# One nanobody, one target: reading an interface mutant by mutant

The target is a PRD domain-containing protein from Vibrionaceae.

Target sequence: MISQVAHDGTVKAVDLLVSEWQLDTSTEQLQMAMTHLARATDRILSDQPITQGLDEDILAEIISDDDFPVIQATNRQILGGFGIEQAPDAENTFFLSNLFSLYCAK

Starting nanobody, the first template: QVQLVESGGGLVQPGGSLRLSCAASRSIDGPYYAGWYRQAPGKERESVASHYRNRSTKYADSVKGRFTISRDNAKNTVYLQMNSLKPEDTAVYYCTTYELRSDAQSWGQGTQVTVSS

A model of the two together, with the target as the first chain:
């Protein structure tokens, strides 16, 4: 069960990704990423964030990618829709990785 | 959480080849990331090859040109082709992935590769 804030923010994120990245809302990949977004933001808003993020080496590959600035900016915009200015580090690694994966598949 | 099982390791002479397989318990078409890591005794685990779907593959400098990652979605399997093997490639090789629905990375049990004359 997720909160109304997490639900509403997730709907906004889907709208953004469809409009900006032309992602297909019927794909399992987008649905999985949005399910994670809702659960993770709800954890953050309940002050129960995870403490272990994505592997350091994988994260470094994402951060070093030429498209990382687009990923980072999109992440900030999406999290802003939940009222989250700065996500906890561990949670943020999965947000960035999921967005990067969706970006690569567009 | 997807389960991963590595196979294809063994003993091989320097200059030889091996193909490692990583079988996934469900379709890997969903996971966007697949990677191979290795760990030699007394050393830290290190990335060998990584692949995001529809992106160029990245390799450690020490294996570039010799190792190739690939995937067969029909068989839910990721491969690591290892050519021109050297004694310093001796290690336990692990495959890894993560699912977009999960906050955890999945790892296999490892398969031993030993390169010695």
């Amino acid at each position: 069960m997720i909160s109304q804030v997490a639900h509403d923010g997730t709907v906004k994120a889907v709208d953004l990704l469809v409009s900006e990245w032309q992602l297909d809302t019927s794909t399992e990949q987008l649905q999985m990423a949005m399910t994670h977004l809702a659960r993770a933001t709800d954890r953050i808003l309940s002050d129960q964030p995870i403490t272990q993020g994505l592997d350091e080496d994988i994260l470094a590959e994402i951060i070093s990618d030429d498209d990382f600035p687009v990923i980072q900016a999109t992440n900030r915009q999406i999290l802003g829709g939940f009222g989250i200015e700065q996500a906890p580090d561990a949670e943020n690694t999965f947000f960035l990785s999921n967005l990067f994966s969706l970006y690569c598949a567009k | 959480q997807v389960q991963l099982v590595e196979s294809g390791g063994g003993l091989v002479q320097p200059g030889g080849s091996l193909r490692l397989s990583c079988a996934a318990s469900r379709s890997i078409d969903g996971p966007y990331y697949a990677g191979w890591y290795r760990q030699a005794p007394g050393k830290e685990r290190e990335s060998v090859a990584s692949h995001y779907r529809n992106r160029s593959t990245k390799y450690a400098d020490s294996v570039k040109g010799r190792f190739t990652i690939s995937r067969d979605n029909a068989k839910n399997t990721v491969y690591l082709q290892m050519n021109s093997l050297k004694p310093e490639d001796t290690a336990v090789y692990y495959c890894t992935t993560y699912e977009l629905r999960s906050d955890a990375q999945s790892w296999g049990q490892g398969t031993q590769v030993t390169v010695s004359s």

Every structure and every binding outcome described here is computed by a structure prediction model, not measured; residues are numbered in order along each chain shown.

## 1. R55->N

What happens when the binder's R55, a long, positively charged side chain in CDR2, becomes a short, neutral asparagine?

Result: predicted binding is weaker, and the template stays as it was. In the template, R55 forms salt bridges with the target's D65 and D67 and also packs against F100 and C104. The model finds no reliable placement for N55, so its new contacts cannot be read. A likely reason for the drop is that asparagine has no charge to offer the two aspartates.

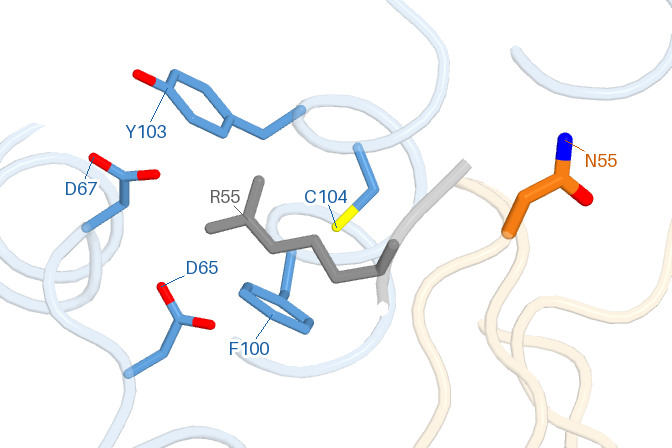
R55->N in close-up, laid onto the earlier design's pose, with the old side chain gray, the new one orange and the target's D65, D67, F100, Y103 and C104 blue. In every panel, a dashed line is a polar contact in that particular model; the text counts only contacts that most of the models share.

## 2. L100->N

L100 sits in CDR3 and is purely hydrophobic. Can a polar asparagine do its job?

Result: predicted affinity is essentially unchanged, so the template is kept. L100 packs on the target's Q29, M32, N98 and S101, and its backbone hydrogen-bonds to N98. N100 keeps that backbone bond, packs on A33 and N98, and adds a side-chain hydrogen bond to N98. Elsewhere, the binder's D103 now packs on F94. The new polar contact may roughly offset the hydrophobic packing that is lost.

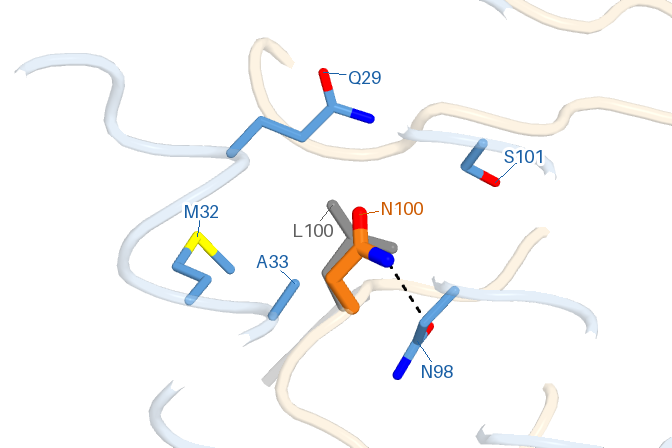
L100->N in close-up, with the target's Q29, M32, A33, N98 and S101.

## 3. Y32->R + N54->Y + Y98->F

Three loops change at once. In CDR1, Y32 swaps its aromatic ring for a positive charge; in CDR2, N54 gains a ring; in CDR3, Y98 loses only its hydroxyl. Does the complex tolerate this?

Result: the mutant is predicted to destabilize the complex, and the template is unchanged. Y32 packs on the target's Q29, while N54 only grazes C104 and A105. Y98 does more: it packs on L54 and S97, and its side chain hydrogen-bonds to S97, both backbone and side chain, and to S101. None of the three new residues is placed with confidence. Phenylalanine cannot make the hydroxyl's hydrogen bonds, which may contribute, but the three changes cannot be separated here.

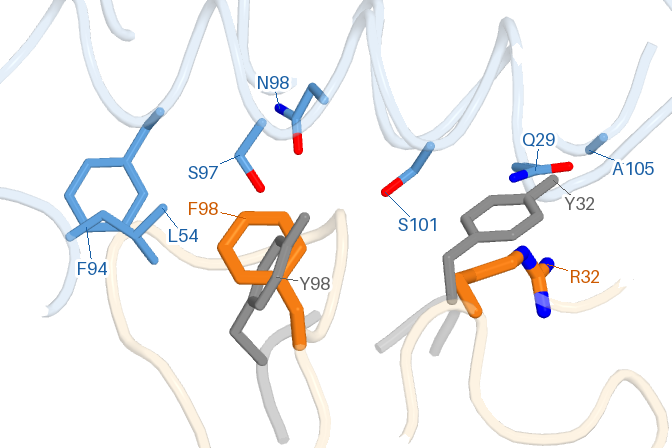
Y98->F and Y32->R in close-up, with the target's Q29, L54, F94, S97, N98, S101 and A105.

## 4. D103->N

D103, in CDR3, is negatively charged. What if it is replaced by its neutral near-twin, asparagine?

Result: predicted binding is weaker, and the template carries on unaltered. D103 hydrogen-bonds to the target's H36, forms a salt bridge with R43 and packs on I50, though it also lies near the like-charged E91. The pose of N103 is too uncertain to interpret. Since the two side chains are nearly the same size, the lost negative charge is the likeliest culprit.

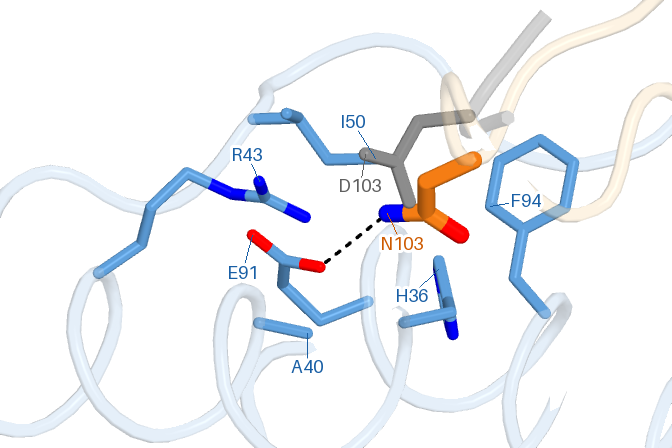
D103->N in close-up, with the target's H36, A40, R43, I50, E91 and F94.

## 5. D29->Y + R55->F + R101->W

Here three charged residues, D29 in CDR1, R55 in CDR2 and R101 in CDR3, all become aromatic. Is more ring surface an advantage?

Result: predicted affinity falls, and the template holds its place. D29 has only a marginal contact with the target's Q29, and R101 packs on M32. R55 again has the most to lose: its salt bridges with D65 and D67, plus packing on F100 and C104. The model gives no dependable position for any of the replacements. Losing the charge at 55 may matter, as phenylalanine cannot pair with aspartates, but the blame cannot be divided among the three.

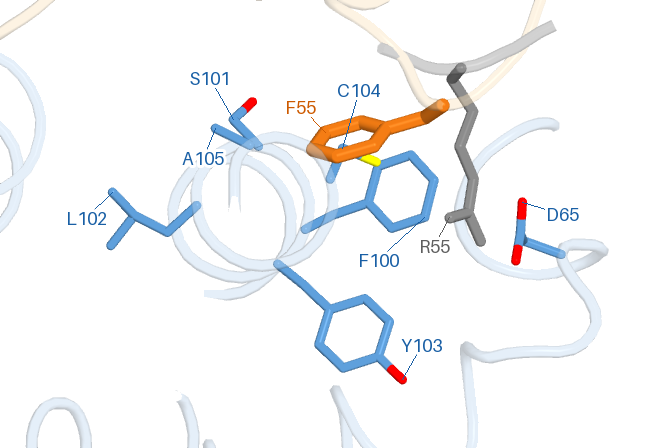
R55->F in close-up, laid onto the earlier design's pose, with the target's D65, F100, S101, L102, Y103, C104 and A105.

## 6. A34->M

A34 lies in CDR1. What does a larger, still hydrophobic methionine do there?

Result: the change is predicted to stabilize the complex, a plain improvement, and this mutant becomes the new template. Yet neither A34 nor M34 has a steady contact with the target. The differences appear at neighbors: the binder's Y37 now packs on D55, and Y52 packs on I58 and E61. The larger side chain may support the binder from within, but the contacts do not prove it.

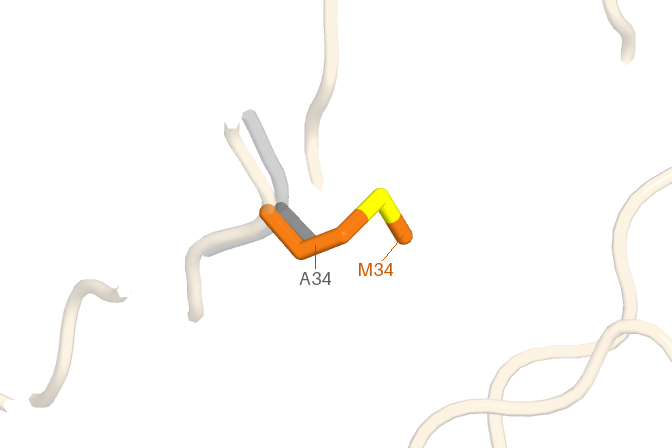
A34->M in close-up, where no target residue is close enough to be drawn.

## 7. R101->P

On the M34 template, CDR3 residue R101 gives up its long charged side chain for a compact proline. Gain or loss?

Result: predicted binding is much weaker, so R101 stays. This is surprising if one looks only at position 101, because R101 packs on the target's M32 alone, while P101 packs on M32, A33 and H36. Elsewhere, Y37 trades its packing on D55 for packing on I58, and Y52 loses I58 and E61. Those lost CDR2 contacts may outweigh the local gain.

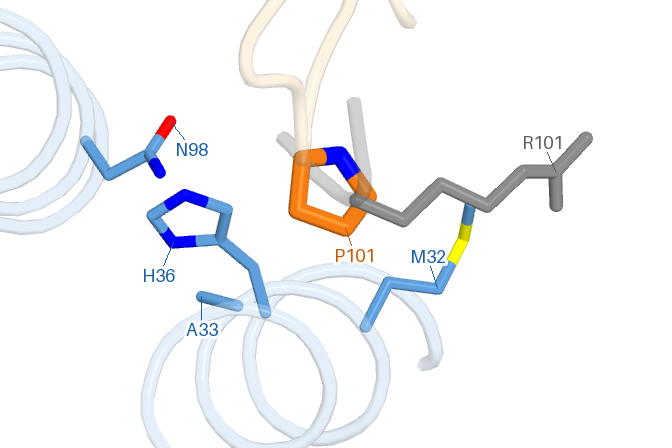
R101->P in close-up, with the target's M32, A33, H36 and N98.

## 8. N54->D

N54, in CDR2, is neutral; aspartate has almost the same size but a negative charge. Does the difference register?

Result: predicted affinity falls sharply, and N54 is retained. In this template, the side chain of N54 hydrogen-bonds to the backbone of the target's C104. No trustworthy pose emerges for D54. With size nearly constant, the added charge is a reasonable suspect for the loss of that contact.

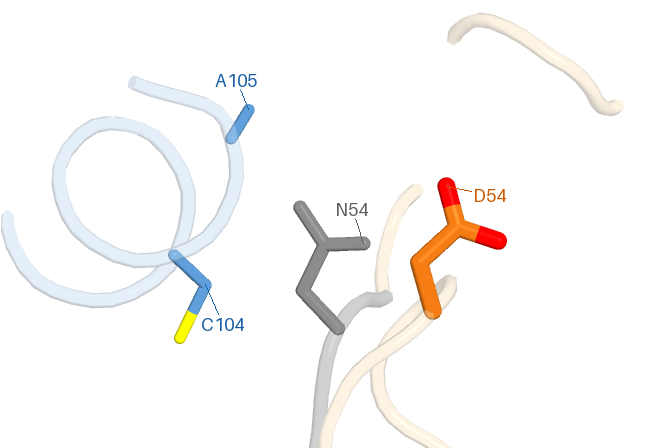
N54->D in close-up, laid onto the earlier design's pose, with the target's C104 and A105.

## 9. G30->N + R55->K + Q105->F

Now G30 in CDR1 gains a polar side chain, R55 in CDR2 becomes lysine and keeps its positive charge, and Q105 in CDR3 becomes aromatic. Is keeping the charge at 55 enough?

Result: the mutant is predicted to be strongly destabilizing, and the template does not move. G30 makes only slight contact with the target's Q29. R55 holds salt bridges with D65 and D67 and packs on C104. Q105 packs on L54, and its side chain hydrogen-bonds to the backbone of D55, a bond phenylalanine's side chain cannot make. That may be part of the loss, but all three new residues lack a firm placement, and no single change can be blamed.

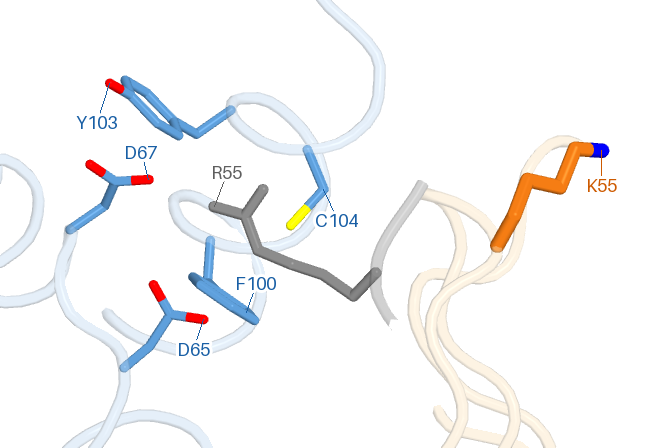
R55->K in close-up, laid onto the earlier design's pose, with the target's D65, D67, F100, Y103 and C104.

## 10. P31->D + N54->D + R101->P

Two of these changes have already been seen alone on this same template: N54->D in CDR2 and R101->P in CDR3. What happens when they are joined by P31->D in CDR1?

Result: predicted binding is far stronger, and this mutant becomes the template. The binder's pose shifts. D31 and D54 have no steady target contact, so the N54 bond to C104 is gone, while P101 packs on the target's M32, T35 and H36. The backbone of G30 now hydrogen-bonds to Q29, and Y32 packs on I62 and F100. In exchange, Y37 loses its contacts with D55, and S50 its hydrogen bond to E61. The added hydrophobic burial of Y32 may help, but the credit belongs to the combination: two of its members were predicted harmful alone, and P31->D was not tried by itself.

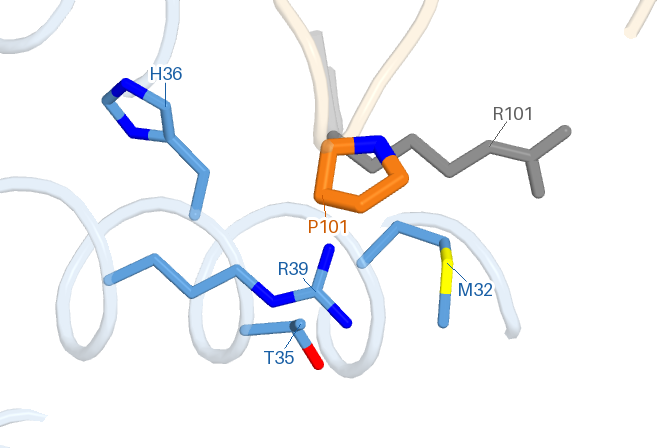
R101->P in close-up, with the target's M32, T35, H36 and R39.

## 11. P101->Y

In the shifted pose, would a large aromatic residue at CDR3 position 101 fill the site better than proline?

Result: predicted affinity drops by a wide margin, and P101 remains. Proline packs on the target's M32, T35 and H36; Y101 packs on M32, A33 and N98. Y98 also gains packing on D55, and D103 gains a salt bridge with R43 and packing on I50. Against that, G30 loses its backbone bond to Q29, Y32 its packing on S101, and K58 its packing on E61. Tyrosine's bulk may be hard to fit without disturbing the other loops.

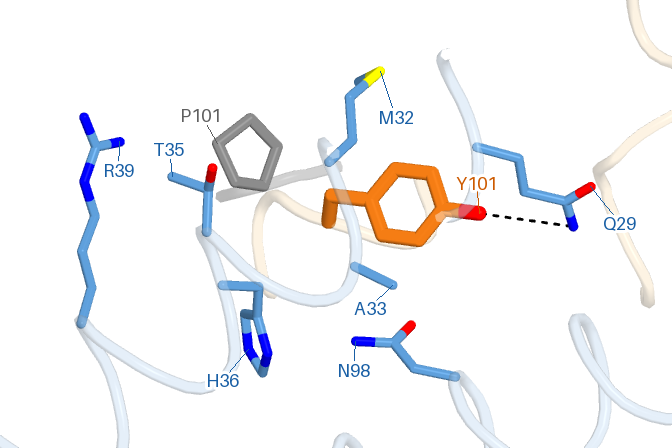
P101->Y in close-up, with the target's Q29, M32, A33, T35, H36, R39 and N98.

## 12. Y98->V

Y98 returns, this time alone. Can a small aliphatic side chain replace this CDR3 tyrosine?

Result: the change is predicted to destabilize the complex severely, and the template keeps Y98. The tyrosine packs on the target's L54, I58 and F94, whereas V98 retains only L54. L100 also loses its packing on M32, and a new salt bridge between D103 and R43 does not make up the difference. Valine is probably too small to cover the same hydrophobic surface.

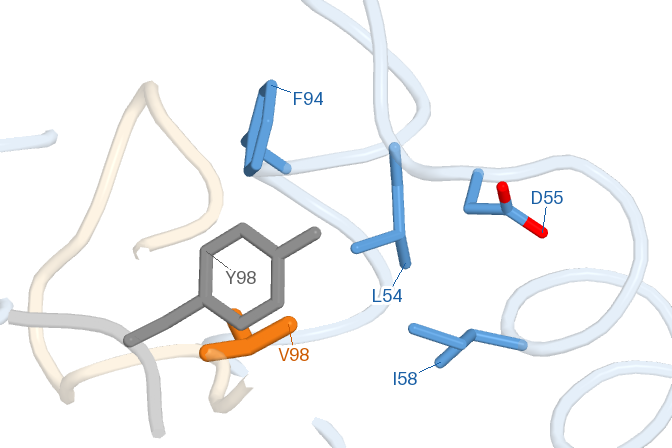
Y98->V in close-up, with the target's L54, D55, I58 and F94.

## 13. P101->R

What if position 101 goes back to its original arginine while D31 and D54 stay?

Result: predicted binding is far weaker, and proline is kept. R101 packs only on the target's M32, without T35 and H36. The pose shifts again, G30 loses its backbone bond to Q29, and R55 loses its packing on D65 and F100. So proline matters in this context, though alone on the earlier template it was unfavorable. Its compact shape may suit this pose better than a long charged chain.

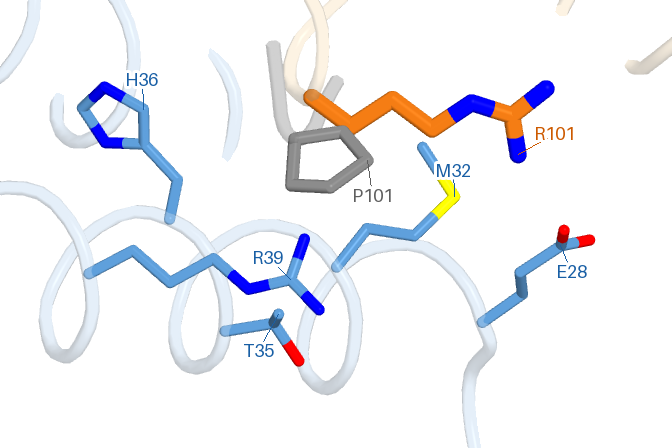
P101->R in close-up, with the target's E28, M32, T35, H36 and R39.

## 14. K58->N

K58 is a positively charged residue in CDR2. Is its charge needed?

Result: predicted affinity falls steeply, and K58 stays. The lysine packs on the target's E61 and forms a salt bridge with it; N58 hardly reaches E61. D103 picks up a salt bridge with R43 and packing on I50, but also comes near the like-charged E91, and L100 loses H36. The simplest inference is that the lost charge pairing with E61 is costly.

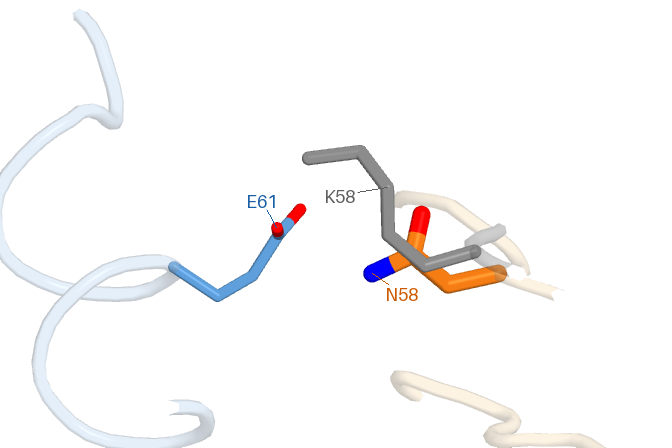
K58->N in close-up, with the target's E61.

## 15. Y52->L + R55->K + D103->N

This mutant makes three fairly conservative swaps: Y52 to leucine and R55 to lysine in CDR2, and D103 to asparagine in CDR3. Does similarity protect it?

Result: it does not; predicted binding is much weaker, and the template stands. Y52 packs on the target's I58 and E61. R55 pairs with D65 and D67 and packs on D65, F100 and C104. D103 hydrogen-bonds to H36 and packs on F94. The model cannot settle any of the three replacements. The loss of an aromatic ring and of a negative charge may both contribute, but their shares are unknown.

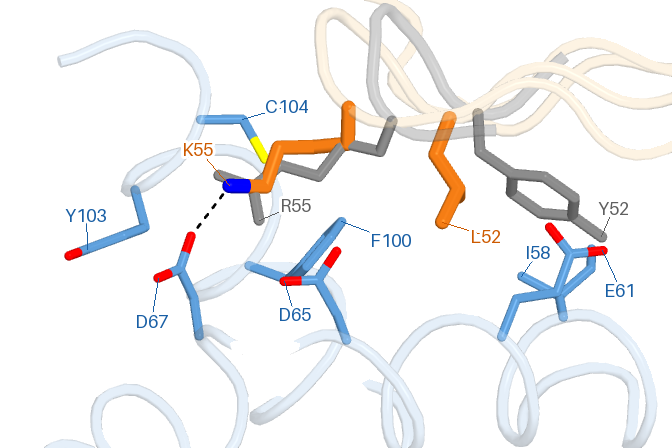
R55->K and Y52->L in close-up, with the target's I58, E61, D65, D67, F100, Y103 and C104.

## 16. Y33->M

Y33, in CDR1, becomes methionine, which is hydrophobic and flexible but not aromatic. Is hydrophobicity enough?

Result: the change is predicted to be strongly destabilizing, and Y33 is retained. Y33 packs on the target's I58, while M33 has no pose worth reading. The missing aromatic ring may be the reason, though one lost contact hardly explains so large a drop.

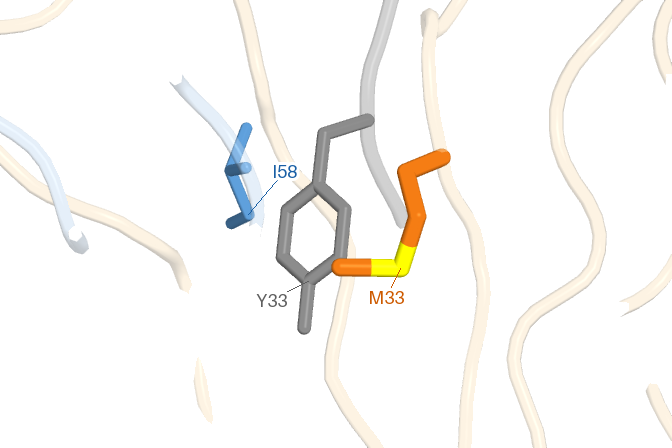
Y33->M in close-up, with the target's I58.

## 17. Y33->L + Y98->T + P101->H

Finally, two tyrosines shrink, Y33 to leucine in CDR1 and Y98 to threonine in CDR3, while P101 becomes histidine. Can the interface absorb all three?

Result: predicted affinity is far lower, and the template is unchanged. Y33 packs on the target's I58, Y98 on L54, I58 and F94, and P101 on M32, T35 and H36. None of the new side chains is positioned reliably. Less aromatic surface is a plausible cause, but the effects are not separable within this mutant.

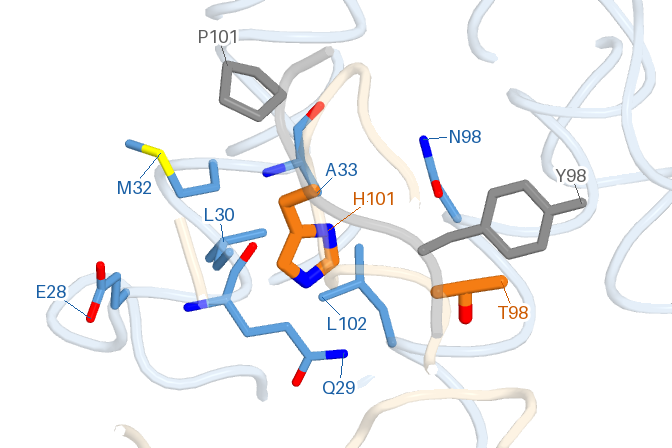
P101->H and Y98->T in close-up, laid onto the earlier design's pose, with the target's E28, Q29, L30, M32, A33, N98 and L102.

## The best design and what this target wants

The best design overall is the mutant from section 10. It carries P31->D, A34->M, N54->D and R101->P relative to the start, and its predicted binding is far stronger.

Final sequence: QVQLVESGGGLVQPGGSLRLSCAASRSIDGDYYMGWYRQAPGKERESVASHYRDRSTKYADSVKGRFTISRDNAKNTVYLQMNSLKPEDTAVYYCTTYELPSDAQSWGQGTQVTVSS

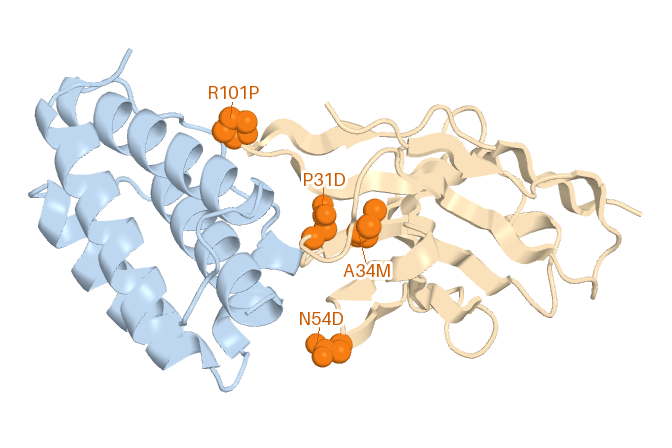
The whole final complex, with the target pale blue, the binder pale orange and the side chains that differ from the start shown as orange spheres.

The predictions favor a binder that sets aromatic side chains against the target's hydrophobic surface and positive ones against its acidic residues. Y98 covers L54, I58 and F94, and Y33 packs on I58; each weakens predicted binding when replaced alone by a smaller or non-aromatic residue. Y32, near I62 and F100, and Y52, near I58 and E61, look like similar cases, but they were changed only alongside other residues.

For charge, position 55 favors arginine, facing D65 and D67. Asparagine fails there alone; lysine and phenylalanine fail only in company, so their own effects remain uncertain. Position 58 favors lysine, facing E61. Position 103 favors aspartate, near H36, although its neutral replacement was tested alone only on the starting template.

Other positions are more forgiving or depend on context. Position 100 accepted leucine or asparagine about equally in the starting template. Methionine at 34 helps without touching the target. Proline at 101 is favored over arginine or tyrosine in the final pose, yet was unfavorable in the earlier one, and aspartate at 54 likewise appears acceptable only in combination. What to avoid, then, is stripping charge from 55, 58 or 103, trimming the tyrosines, or judging a change at 54 or 101 apart from its surroundings.